The target is an acyl-CoA thioesterase from Cognatishimia, a member of an enzyme family that hydrolyses thioesters of coenzyme A.

Target sequence: MDSSYRIRLPFRDIDMHGHMHNAAYVSHFEAALSHALRQAGLDADFAPNGQYVFLVRKIEVTYEAPCYYDEEIVVATKLARLGRSSLSFQLMMVVGERNCASADIVWICVDKASGASLEIPEALRTALATHLP

The site combines aromatic and aliphatic side chains with several charged ones. One stretch of the target supplies R8 on a strand, F11 and R12 in a helical segment, and the loop residues P10, I14, D15, M16, H17 and G18. A second supplies Y68 and Y69 in a loop, followed by D70 and E71 on a strand.

The starting design is a 77-residue minibinder: SKRELFADLIRRLRRFLGEGPSPEEEGREILAIFERSGITDVDLLERLVEDMADEPGLSEAGLEAAREYARRVKAAQ

A model of the two together, with the target as the first chain:
Amino acid sequence: MDSSYRIRLPFRDIDMHGHMHNAAYVSHFEAALSHALRQAGLDADFAPNGQYVFLVRKIEVTYEAPCYYDEEIVVATKLARLGRSSLSFQLMMVVGERNCASADIVWICVDKASGASLEIPEALRTALATHLP
Amino acid sequence: SKRELFADLIRRLRRFLGEGPSPEEEGREILAIFERSGITDVDLLERLVEDMADEPGLSEAGLEAAREYARRVKAAQ
Repeated sequence: MDSSYRIRLPFRDIDMHGHMHNAAYVSHFEAALSHALRQAGLDADFAPNGQYVFLVRKIEVTYEAPCYYDEEIVVATKLARLGRSSLSFQLMMVVGERNCASADIVWICVDKASGASLEIPEALRTALATHLP
Repeated sequence: SKRELFADLIRRLRRFLGEGPSPEEEGREILAIFERSGITDVDLLERLVEDMADEPGLSEAGLEAAREYARRVKAAQ
């Protein structure tokens, strides 16, 4: 995935210490992942319809440096692993050359009716495989 | 520096709003916070005011105070 999510940090994301509060990082990482899938033309394949849905299993954030009001954050997303029922994404958030945070996001494919894990459909697997490093 | 001045303004606004002020207090004190900042960068002020319009719990009096300061600075340009 070769597109970047870019956003100017608004006032609502800033805490009383003058930095982006920790929960806002998670929101921006999730928005960046959605943006990357849209840019790859895959967003419709993850919309809730049919028999399956993808749910977030894990979000792990490592905070490296603060981000400040009105700075432009840039978040890059890549598909790190395509499992049987799971997708692993790696995300990096920067302001200019400053490395601010990274995230690992794991999604799982589940059957809507039962909630059980489900193998990623072959058509989607094929499309996703073209984005692996 | 300009970044430090703006960061201080943001910090003061956040601390004040966290105190749970009444709408009347917001009208008076937000204007005072902006005035004390001495910030004259109209583009930054207008972006901040735009952001504040979406701030949960901010009163109309508080928002109008921020708008008034930005208008005042713009008129002085």

It faces the site mainly with helices 1 and 3. All structures and outcomes here are computed, so any statement about binding is a prediction from a modelled interface, not a measurement. Each trial alters the current lead, initially the starting design, and is judged against it.

Trial 1 makes the replacement R14A in helix 1, and the modelled interface deteriorates sharply. The binder's arginine hydrogen-bonds to the backbone of target F11 and I14 and lies against F11, D15 and M16. With alanine, the binder has no reliable placement. A methyl group can neither reach as far nor donate hydrogen bonds, which probably explains the loss.

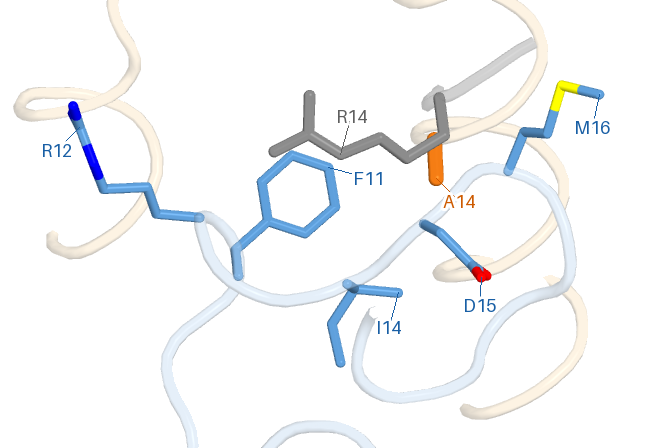
R14A, with the old side chain in gray, the new one in orange and target F11, R12, I14, D15 and M16 in blue. Throughout, dashed lines are the polar contacts of just the one model drawn; a bond that most other predictions lack is treated as absent in the text.

Trial 2 pairs L17F with L44N and is predicted to bind much worse. In the current lead, binder L17 rests on target F11, while binder L44 only grazes target D70. The variant's position is uncertain, so although a bulkier ring might crowd target F11, neither replacement can be singled out.

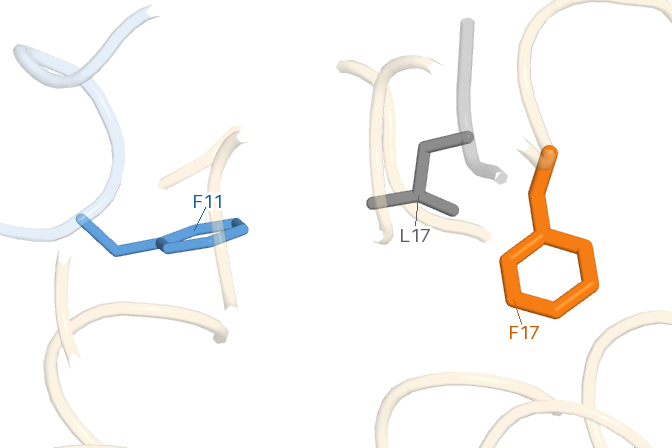
L17F beside target F11, with the variant superimposed on the current lead's pose.

Trial 3 combines R3H, L13I, R14Q and R36K, and predicted binding falls steeply. Beforehand, binder R3 touches target Y68 and forms a salt bridge with E71, binder L13 meets target F11, and binder R36 has no lasting contact. No dependable pose emerges afterwards. Glutamine at binder position 14 can donate hydrogen bonds but is shorter than arginine and uncharged, making it one suspect among several.

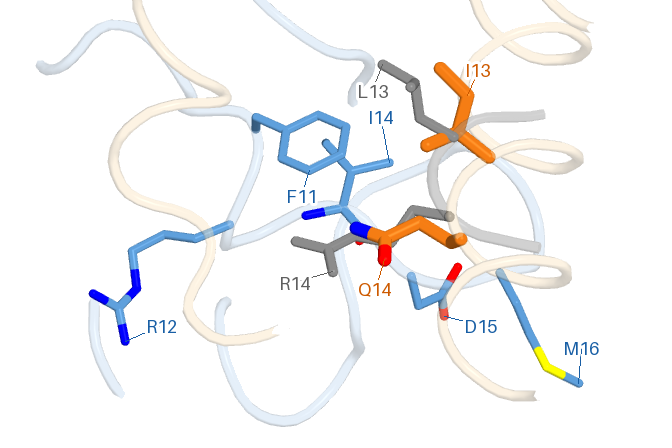
R14Q and L13I with target F11, R12, I14, D15 and M16.

With R11M, R15W, L44S and R47N in trial 4, the modelled interface deteriorates greatly. Binder residue 11 moves from target H17 to M16, which the new tryptophan also meets, and the serine hydrogen-bonds to target D70. However, binder residue 47 loses its salt bridge to D70, and binder L17 leaves target F11. These losses may outweigh the new contacts.

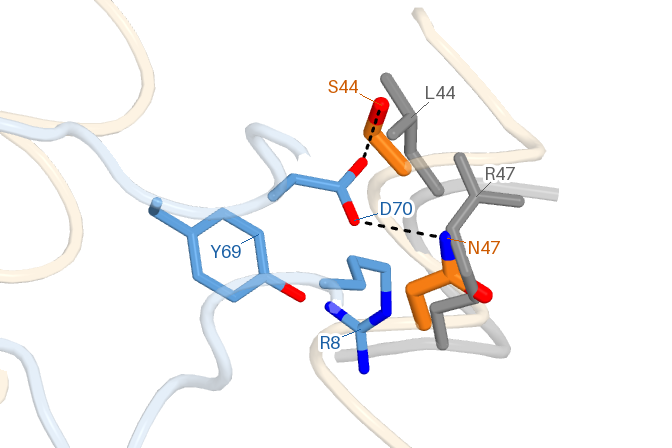
R47N and L44S with target R8, Y69 and D70.

Trial 5 tests I10L in helix 1, and the design is predicted to bind worse. Both isomers sit against target F11, I14 and Y69, and helix 3 even gains contacts, so the contacts do not explain the result. Isoleucine branches closer to the backbone, at the beta carbon, and that shape may fit better.

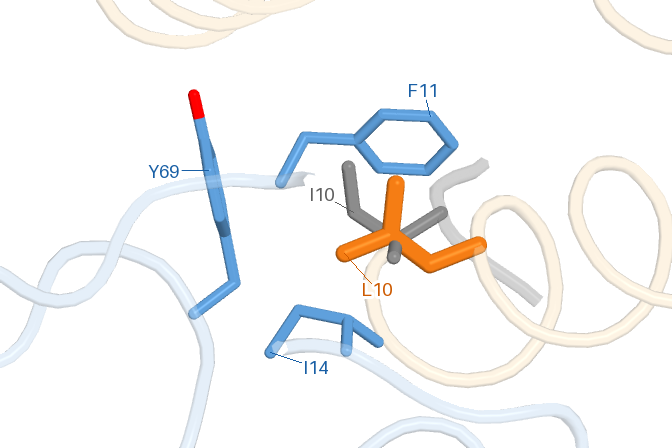
I10L among target F11, I14 and Y69.

Trial 6 introduces R11K, L17F, R47L and D54E, giving a far poorer modelled interface. The original residues contact target H17, F11, the R8 and D70 pair, and, faintly, R12, respectively. The variant cannot be placed with confidence. Leucine cannot keep the salt bridge to target D70, and L17F recurs from trial 2, but neither is isolated as the cause.

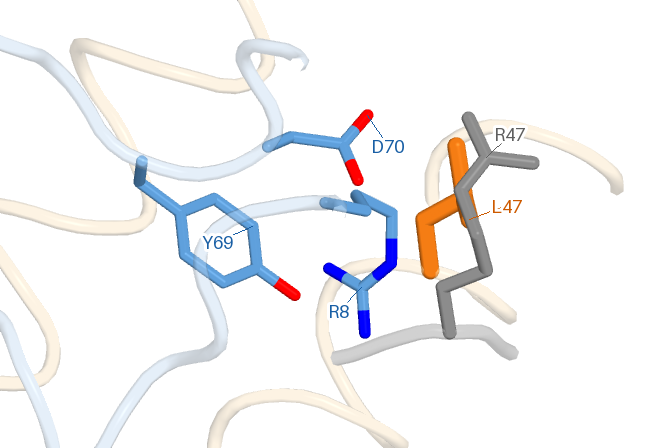
R47L near target R8, Y69 and D70, with the variant overlaid on the current lead's pose.

In trial 7, R3H, R14M, M52I and D54Q together are predicted to bind much worse, and no trustworthy pose results. Methionine retains some of binder R14's length but cannot donate its hydrogen bonds to the target backbone. Changing binder M52, which touches target F11, or binder R3, which pairs with target E71, could also contribute.

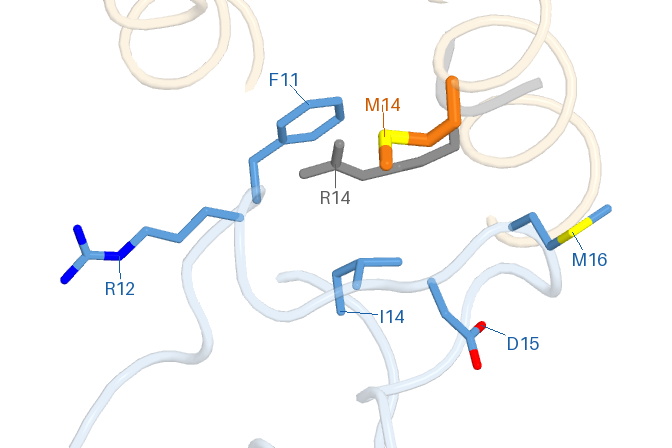
R14M with target F11, R12, I14, D15 and M16.

Trial 8 makes G18N and D54E, and the modelled interface improves, so this variant becomes the current lead. The asparagine brushes target M16, where glycine had no steady contact, and binder residue 54 still only skims target R12. Elsewhere, binder R47 gains packing against target D70 and binder D51 against target Y69, while some contacts lapse, including binder R3's salt bridge. The benefit may be indirect and cannot be assigned to either replacement.

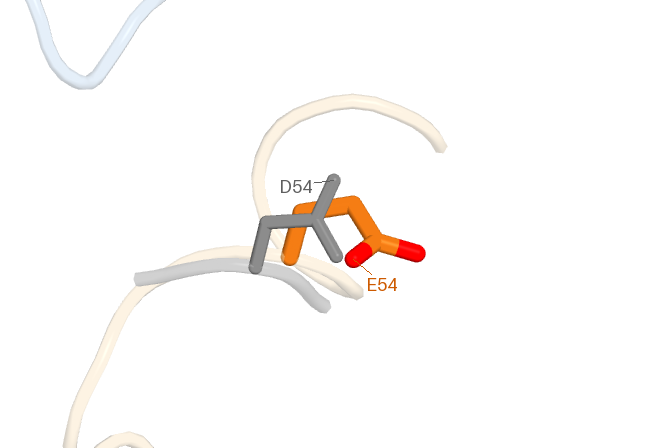
D54E, with no target residue near enough to be drawn.

Trial 9 tries R14E, and the modelled interface deteriorates severely, leaving no reliable pose. Unlike arginine, a charged glutamate cannot donate hydrogen bonds to backbone carbonyls. It would also bring negative charge near target D15, a plausible further penalty.

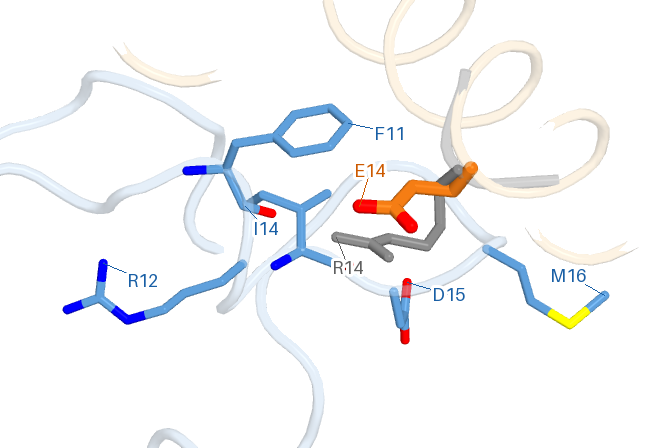
R14E with target F11, R12, I14, D15 and M16.

Trial 10 joins L44N to P56Q and is predicted to bind far worse. Binder residue 44 stays in marginal contact with target D70, while loop residue 56 loses its contact with target R12. Losing proline's rigidity could matter, as could placing asparagine, a poor helix former, in helix 3.

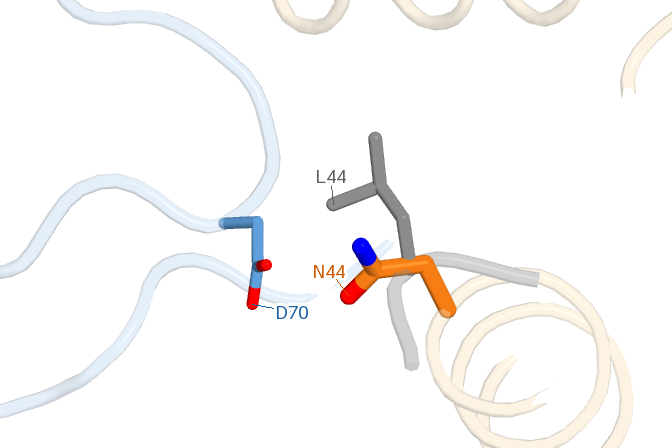
L44N beside target D70.

After F6L in trial 11, the design is predicted to bind better and becomes the current lead. Leucine in helix 1 leans on target Y69 just as phenylalanine does, while binder R47 shifts its packing from target D70 to R8. This single replacement shows that the modelled contact needs no aromatic ring, and the smaller side chain may settle more easily against the tyrosine.

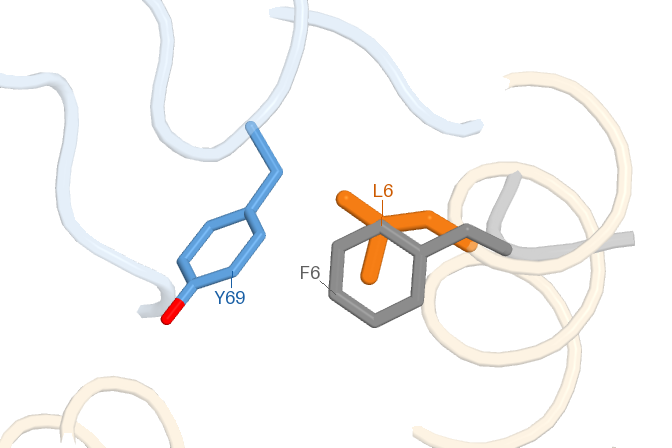
F6L beside target Y69.

Trial 12 brings R3L, I10F, R14L and P56I, and the modelled interface deteriorates. All four new side chains find target surface to rest on. Yet binder residue 14 loses its hydrogen bonds to the target backbone, and binder L13 and L17 both leave target F11. Extra hydrophobic bulk seems not to compensate, though the individual effects cannot be separated.

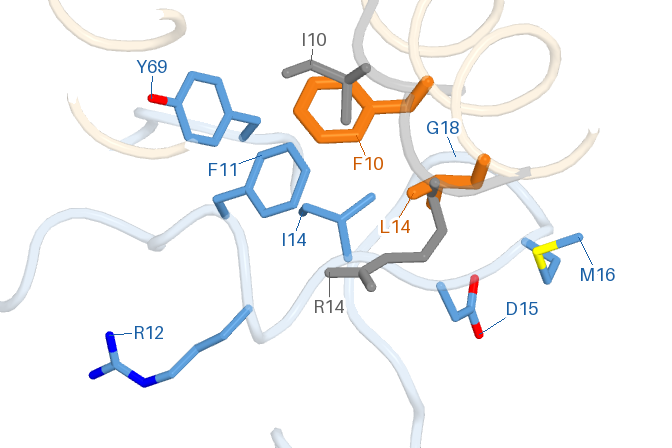
R14L and I10F with target F11, R12, I14, D15, M16, G18 and Y69.

Trial 13 combines E4R, I10V, R14K and A70L, and the modelled interface improves, so all four pass into the current lead. Lysine preserves the hydrogen bonds to the backbone of target F11 and I14. Valine, beta-branched like isoleucine, keeps the contacts with target F11, I14 and Y69. Binder R3 now pairs with target D70 and no longer lies near the like-charged target R98, while binder N18 settles on target M16. Binder residues 4 and 70 make no steady target contact, but no one replacement can be credited or ruled out.

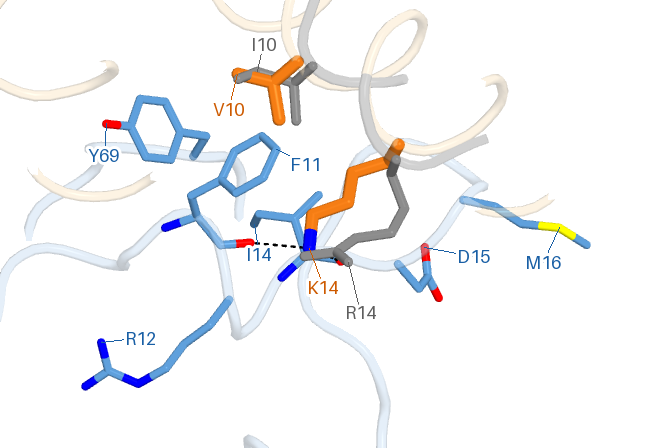
R14K and I10V with target F11, R12, I14, D15, M16 and Y69.

Trial 14 makes K14S, and predicted binding is much worse. The hydrogen bonds to the target backbone disappear, leaving only glancing contact with target F11, I14, D15 and M16. Serine has a donor group, but it is uncharged and apparently too short to deliver it.

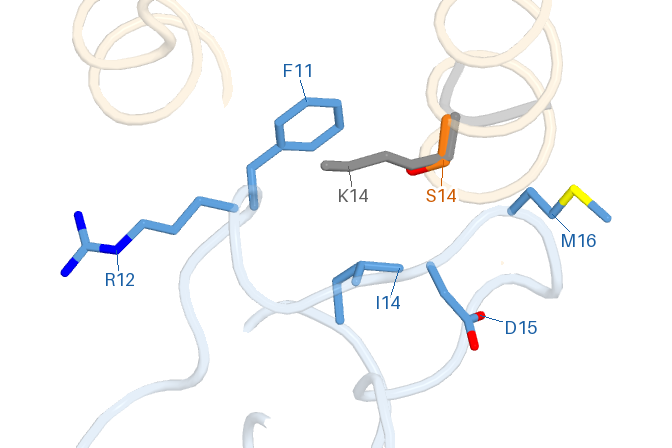
K14S with target F11, R12, I14, D15 and M16.

With L48F in trial 15, the modelled interface deteriorates markedly. The ring still meets target F11 and Y69, but this residue's backbone hydrogen bond to Y69 is lost. So are the salt bridges from binder R3 to target D70 and from binder D51 to target R8. The larger side chain probably pushes helix 3 out of position.

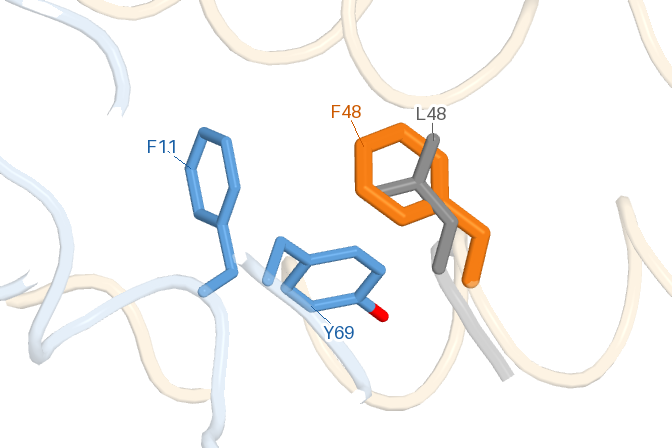
L48F beside target F11 and Y69.

Trial 16 applies L6R, K14I, R15I and E55G, and the variant is predicted to bind far worse. The new arginine gains a hydrogen bond to the backbone of target Y69. However, isoleucine at binder position 14 offers packing without lysine's hydrogen bonds, and binder residues 17 and 55 both lose target F11. These losses plausibly dominate, and the current lead stands.

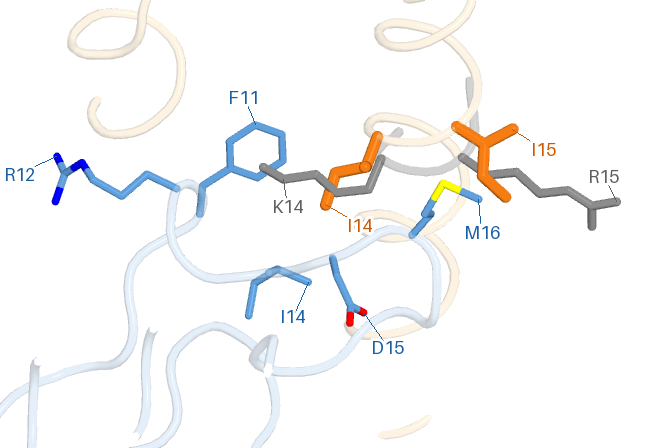
K14I and R15I with target F11, R12, I14, D15 and M16.

The best design overall comes from trial 13 and carries E4R, F6L, I10V, R14K, G18N, D54E and A70L. Its interface is modelled with confidence, and it is predicted to bind far better than the start.

Final sequence: SKRRLLADLVRRLKRFLNEGPSPEEEGREILAIFERSGITDVDLLERLVEDMAEEPGLSEAGLEAAREYLRRVKAAQ

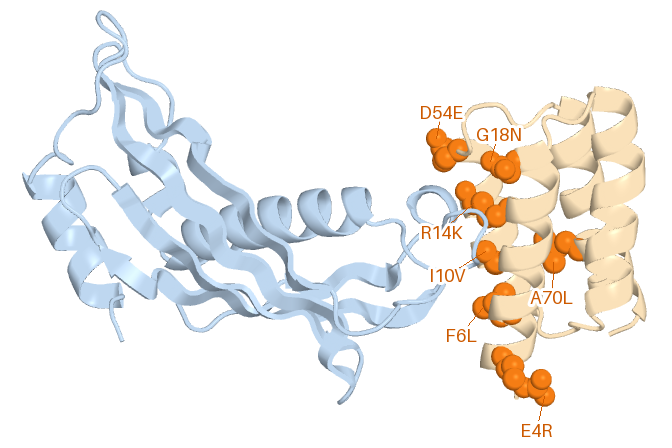
The whole final complex, with the target in pale blue, the binder in pale orange and side chains that differ from the start as orange spheres.

The predictions favor a binder that surrounds target F11 and Y69 with moderately sized hydrophobic side chains. On the binder, that means leucine at 6 and 48 and a beta-branched residue at 10, supported by L13, L17 and M52. At binder position 14 they favor lysine or arginine, long, positive donors that reach the backbone of target F11 and I14. The best model also keeps salt bridges from binder R3 and R47 to target D70. Binder D51, never varied here, pairs with target R8 and hydrogen-bonds to target F11 and Y69.

The predictions disfavor short, acidic or purely hydrophobic residues at binder position 14, leucine at 10 and phenylalanine at 48. L17F, L44N and the removal of binder R47 or P56 also warrant caution, though each appears only alongside other replacements. Across these models, new contacts generally fail to make up for lost hydrogen bonds to the target backbone or looser packing around target F11.